# Side-chain swaps in a minibinder against Rv1268c

The starting design was an 87-residue minibinder that laid its first and third helices and its C-terminal loop against a loop-rich surface of Rv1268c, an uncharacterized protein from Mycobacterium tuberculosis.

Target sequence: AAGTMYGDPAAAAKYWRQQTYDDCVLMSAADVIGQVTGREPSERAIIKVAQSTPSVVHPGSIYTKPADAEHPNSGMGTSVADIPTLLAHYGVDAVITDEDHATATGVATGMAALEQYLGSGHAVIVSINAEMIWGQPVEETDSAGNPRSDHAVVVTGVDTENGIVHLNDSGTPTGRDEQIPMETFVEAWATSHDFMAVTT

Starting design: SEAERKRQDNDWLDRAERKAERLERRLARRPGINREALERLRELIRRFIAARRRDAPIEELYRLLQEILRHFEDNARLPREEFPYTR

In silico complex, binder last:
């Protein structure tokens, strides 16, 4: 086939770190900061920044770390809408979009846009349903029982020849260059209406 | 715009409500859980849902959510099997 690799998952893999809390957004942001600047903040460092930064979505800060690492599921994580604010602390500019806002913002989303941004050297964070990505029974659902997005990951490559999406997924021990069939990725990503944050 | 802020608030509140339900299920499945602690969590969740239906100010809803999270954390630290890791 005349497929290609959009992005460079081999180069990005070194910025993957496994999260120890419910901080997938912060870990994805740290990964992207590493990709763009070459200086990836530690989990502790980016948590400190997030906890002192007001959210644009809700009262309080972008992130409140659970008190006990053995029970990381006790918090609310971080809204993906706070990603540009968090990245800006590190001098990384980014915009967000999804299917509902692409026309108004002028920032396209979907697989073709994702491929274009990765092929142009941008770093991309997406929101997905983690259980679909991990092949687990889906528990994260809306009131109608439809799967709902609950996890943020970095897309490091789209391999159109083999139909594989490459991720740095901080939420699983095997998440460094996690390789997901494109069909699975598309369905998991649709749960956020193809939300992405893309560096500019 | 005011309409987009309302949609963002509702999305965050939907996620908060779903998180609270997930925490309730996890606490309920814990071996040896104190039944009073579980019923208190359920009471706090009912208060959050009722306040949301009344269109309570976002600050009140945030405070109620913080009570839910704190209660879960206080009771999830018992020397029992740990809850599964999530996102």
């Amino acid at each position: 086939a005349a497929g290609t690799m959009y992005g460079d998952p081999a180069a990005a893999a070194k910025y993957w770190r496994q999260q120890t809390y419910d901080d997938c957004v912060l870990m994805s942001a740290a990964d992207v900061i590493g990709q763009v600047t070459g200086r990836e903040p530690s989990e502790r460092a980016i948590i400190k920044v997030a906890q002192s930064t007001p959210s644009v979505v809700h009262p309080g800060s972008i992130y409140t770390k659970p008190a006990d690492a053995e029970h990381p599921n006790s918090g609310m994580g971080t809204s993906v809408a706070d990603i540009p604010t968090l990245l800006a602390h590190y001098g990384v500019d980014a915009v967000i979009t999804d299917e509902d806002h692409a026309t108004a913002t002028g920032v396209a989303t979907g697989m073709a846009a994702l491929e274009q941004y990765l092929g142009s050297g941008h770093a991309v964070i997406v929101s997905i349903n983690a259980e679909m990505i991990w092949g687990q029974p889906v528990e994260e659902t809306d009131s109608a029982g439809n799967p709902r997005s609950d996890h943020a990951v970095v897309v490091t490559g789209v391999d159109t020849e083999n139909g594989i999406v490459h991720l740095n997924d901080s939420g699983t021990p095997t998440g460094r260059d996690e390789q997901i069939p494109m069909e699975t990725f598309v369905e998991a990503w649709a749960t956020s209406h193809d939300f992405m944050a893309v560096t500019t | 715009s005011e309409a987009e802020r309302k949609r963002q608030d509702n999305d965050w509140l939907d996620r908060a409500e779903r998180k609270a339900e997930r925490l309730e299920r996890r606490l309920a499945r814990r071996p040896g859980i104190n039944r009073e602690a579980l019923e208190r969590l359920r009471e706090l969740i009912r208060r959050f849902i009722a306040a949301r239906r009344r269109d309570a100010p976002i600050e009140e809803l945030y405070r109620l959510l913080q009570e839910i999270l704190r209660h879960f954390e206080d009771n999830a630290r018992l020397p029992r099997e740990e809850f599964p890791y999530t996102r």

All structures here were predicted, and every change in binding was computed from them, not measured.

On helix 1, binder W12 rested against target V57, H58 and M76, while binder D11 and R22 formed salt bridges with target R148 and E140, respectively. On helix 3, binder I58 and Y62 covered target P59, and binder F72 met target S74. At the tail's tip, binder R87 paired with target E131 and D150.

## The tail and the helical face

Round 1 combined R15F+Y85N+T86S and was predicted to destabilize the complex. Binder R15 had hydrogen-bonded to target S149, while binder T86 had leaned on target N73 and binder Y85 had grazed it. The variant could not be placed reliably, so its contacts and the share of each swap remained unknown.

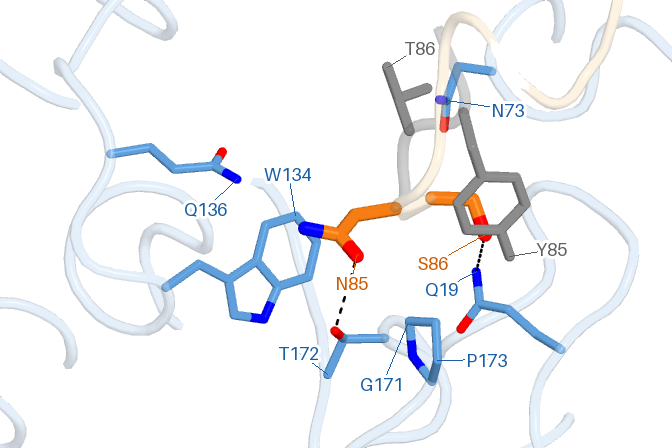
T86S and Y85N near target Q19, N73, W134 and G171, with old side chains gray, new ones orange and target residues blue. Throughout, dashed lines are the polar contacts of just the one model drawn; only those that persist from model to model count as bonds in the text.

R87F, in round 2, probably destabilized the modelled complex. The arginine's salt bridges to target E131 and D150 disappeared, and in a shifted pose the phenylalanine lay against target H58 and M76 through S79. Binder W12 and A16 lost contact with target M76, so the ring may have competed with helix 1 for that surface.

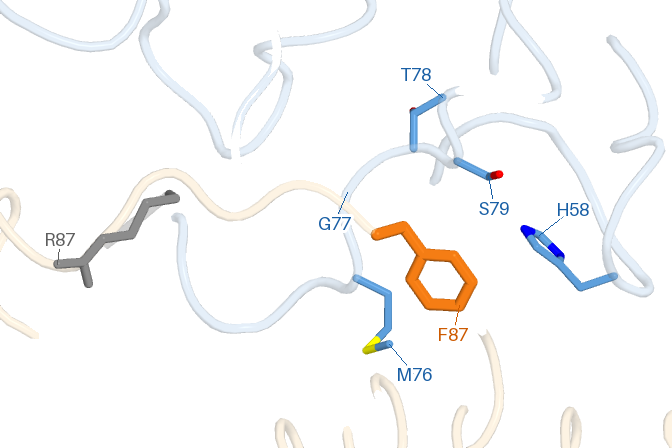
R87F with target H58, M76 and T78, the old binder laid onto the new pose.

Round 3 tried W12G+Y62G, and the prediction was a less stable complex than the start. Binder W12 and Y62 had together covered target V57 through G60, and no dependable pose emerged without them. Glycine removes packing surface and also loosens helices, and either effect could have been responsible.

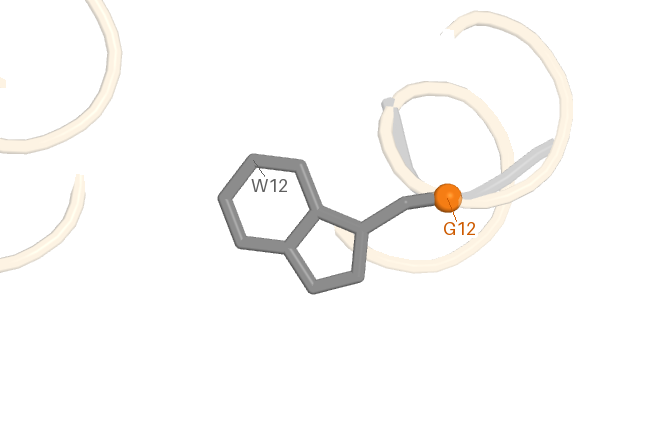
W12G, with the old binder laid onto the new pose and no target residue close enough to draw.

In round 4, D14Q was predicted to destabilize the complex. Both side chains only brushed target R148, though the aspartate's charge may have offered some attraction. Binder W12 also lost its packing against target V57 and M76. The local contacts explained little, and the start remained the best design so far.

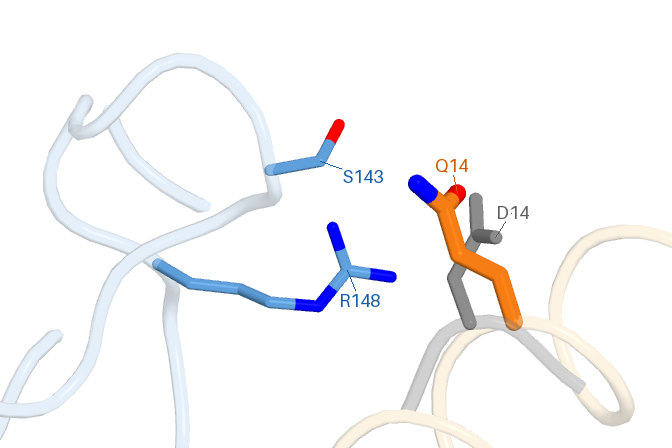
D14Q beside target S143 and R148.

Round 5 brought D9Q+F72I+R87N, which was predicted to stabilize the complex greatly. Where binder D9 had skimmed target V57, the glutamine packed against it and hydrogen-bonded to its backbone, something an amide suits because it can both donate and accept. Binder I72 gave up the ring's contact with target S74, and binder N87 kept only glancing contacts in place of the arginine's salt bridges.

The pose shifted, bringing binder E4, R7 and Q8 to target H101, D98 and V57, respectively. This reseating of helix 1 may have outweighed the losses, but no single swap could be credited. All three were carried forward.

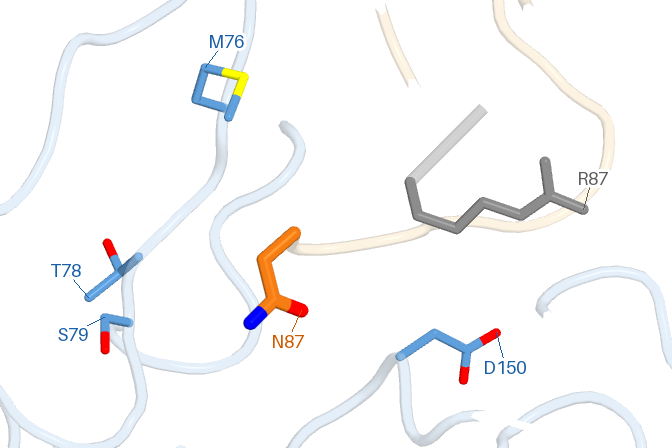
R87N with target M76, T78, S79 and D150, the old binder laid onto the new pose.

## The C-terminal loop, from target D68 to D150

R22Y+Y85R, in round 6, slightly destabilized the predicted complex relative to the new best design so far. Binder position 22 was marginal with either side chain. Binder Y85 had hydrogen-bonded to target E139, whereas the arginine formed salt bridges with target E131 and D150. Meanwhile binder D11 and D14 lost theirs to target R148, which may have cancelled that gain.

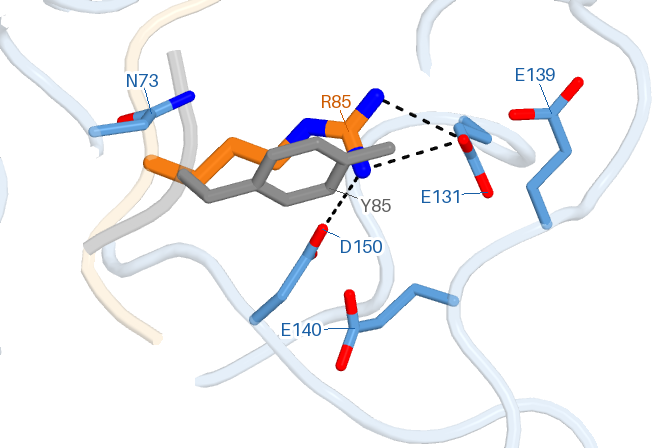
Y85R among target N73, E131, E139 and D150.

Round 7, T86V, left predicted stability essentially unchanged. Binder T86 had touched target C24 and made backbone hydrogen bonds with target T78 and D150. The valine made only faint contact, but binder K19 and L69 gained packing against target M76, possibly in compensation. The swap was not kept.

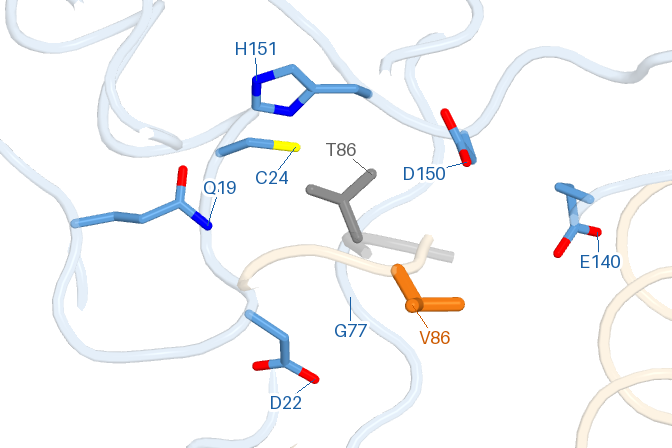
T86V near target D22, C24, E140 and D150.

For round 8, L69N+R77N+R80V was predicted to destabilize the complex severely. Binder R77 had paired with target D68 and hydrogen-bonded to target H71, while its replacement found no lasting partner. Binder V80 sat against target H71, without the earlier backbone bond to target E70. Binder position 69 turned polar and moved from target S74 to G75 as the pose shifted. Loosening of the loop's grip was a plausible cause, though the swaps were not separated.

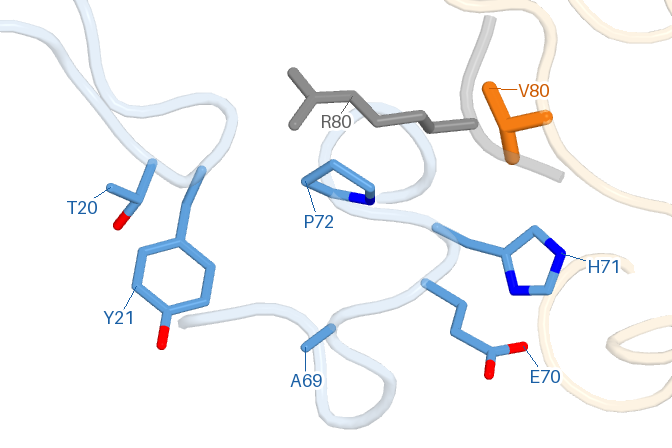
R80V beside target E70, H71 and P72.

Round 9 paired R15M+T86A, and the computed effect was destabilizing. The methionine lacked the hydrogen bond from binder R15 to the backbone of target S149. Binder A86 touched target C24 and H151 but no longer bonded to target T78 or D150. Those bonds had also vanished with T86V at no evident cost, so they seemed an insufficient explanation. The salt bridges from binder D11 and D14 to target R148 were lost too, and may have contributed.

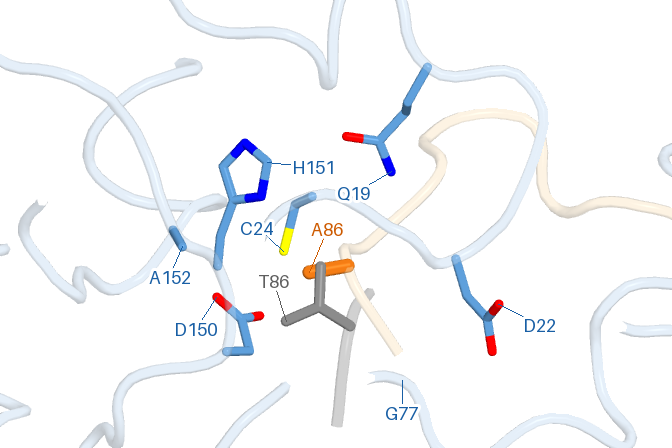
T86A with target C24, D150 and H151.

## The helices, from target S74 to H101

In round 10, L69F was predicted to stabilize the complex relative to the round 5 design. Binder L69 had reached only target S74, whereas the phenylalanine spanned target S74, G75 and M76. A flat ring can lie over the exposed backbone of a glycine and against a methionine, which likely suited this loop. The pose also shifted, setting binder W12 against target S79 and pairing binder K19 with target D22. L69F was carried forward.

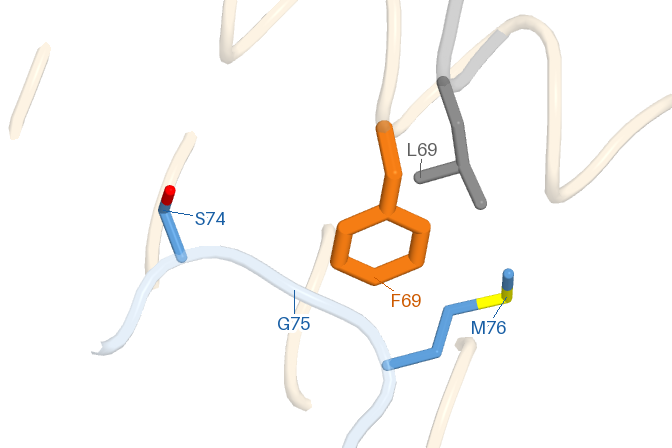
L69F against target S74, G75 and M76.

R7Y, in round 11, neither stabilized nor destabilized the modelled complex appreciably. Binder R7 had hydrogen-bonded to target H101, and the tyrosine packed against that same histidine. One kind of contact apparently stood in for the other, and the arginine stayed.

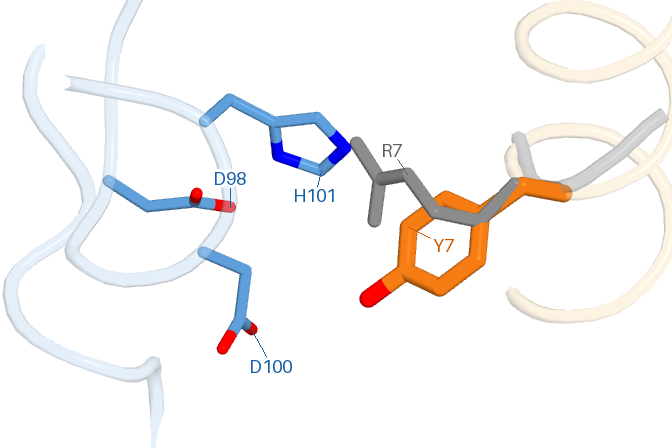
R7Y near target D98, D100 and H101.

Round 12 tested R15M+L23I, with a predicted stabilization of the complex. Binder R15 had hydrogen-bonded to target S149 but held its positive charge close to target R148. The methionine made only light contact and removed that repulsion, while binder R18 took up a bond to the backbone of target S149. Binder I23 lost the leucine's contact with target S74.

Charge relief may have helped, but R15M had also been part of the unfavorable pair in round 9, so the partner swap or the surrounding design seemed to matter. Both swaps entered the best design so far.

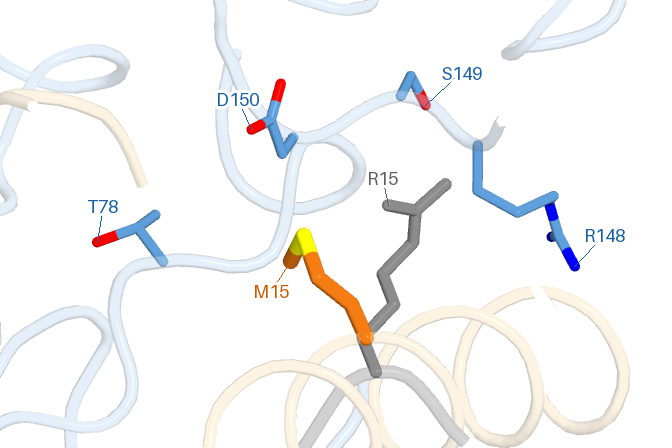
R15M with target T78, R148, S149 and D150.

With R7L in round 13, computed stability held about level. The leucine preserved the packing of binder R7 against target H101 without its hydrogen bond. Together with R7Y, this suggested that the site needed no positive charge. The swap was not adopted.

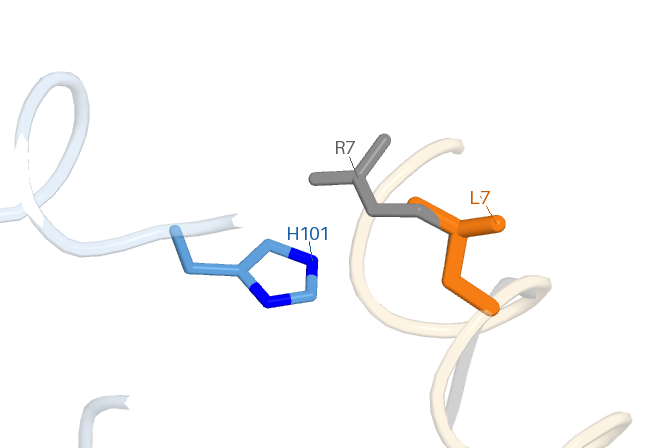
R7L beside target H101.

## The loop at target H71 and C24

Round 14 made R77P+N87Q, which was predicted to be roughly neutral for the complex. Binder R77 by then only grazed target H71, and the proline packed against it. Binder Q87 reproduced the asparagine's contact with target C24 and its hydrogen bonds to the backbones of target T78 and D150, so either amide appeared to fit. Neither swap was kept.

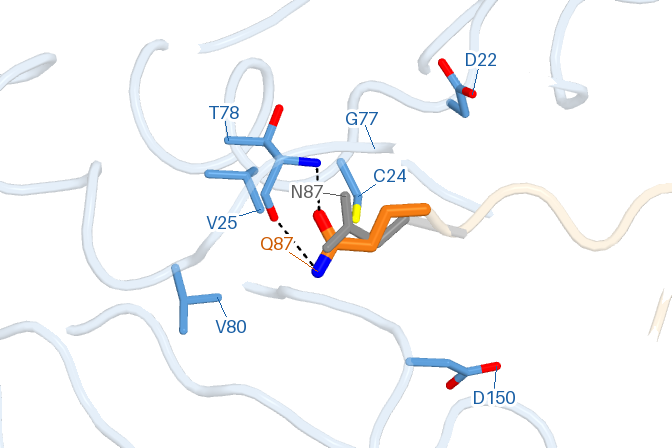
N87Q among target C24, T78 and D150.

## The whole interface

The best design overall came from round 12. It carried D9Q+R15M+L23I+L69F+F72I+R87N and was predicted to form a far more stable complex than the start, with a confidently modelled interface.

Final design: SEAERKRQQNDWLDMAERKAERIERRLARRPGINREALERLRELIRRFIAARRRDAPIEELYRLLQEIFRHIEDNARLPREEFPYTN

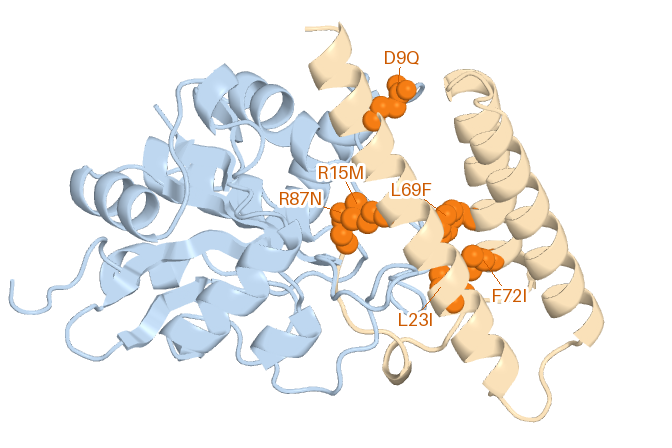
The whole final complex, with the target pale blue, the binder pale orange and side chains that differ from the start as orange spheres.

The predictions favored aromatic side chains at binder positions 12, 62 and 69, gathered around target M76 and covering its neighboring loops. The evidence was cleanest for binder F69, the only swap predicted to stabilize the complex when tried alone. Around that core, the favored design used neutral amides at binder positions 9 and 87 to meet the target backbone at V57 and T78, although these arrived together with F72I. Basic side chains at binder positions 18, 19, 22 and 29 paired with the target's acidic D22, E139 and E140. An uncharged binder position 15 beside target R148 was favored in only one combination, while binder position 7 accepted arginine, tyrosine or leucine.

The predictions argued against replacing both binder W12 and Y62 with glycine, exchanging binder D14 for glutamine and, probably, putting phenylalanine at the tail's tip. They weighed most heavily against a polar binder position 69 combined with the loss of binder R77 and R80. Salt bridges from the tail were not in themselves a guide to predicted stability, so a swap there was best judged together with how the helices sat afterward.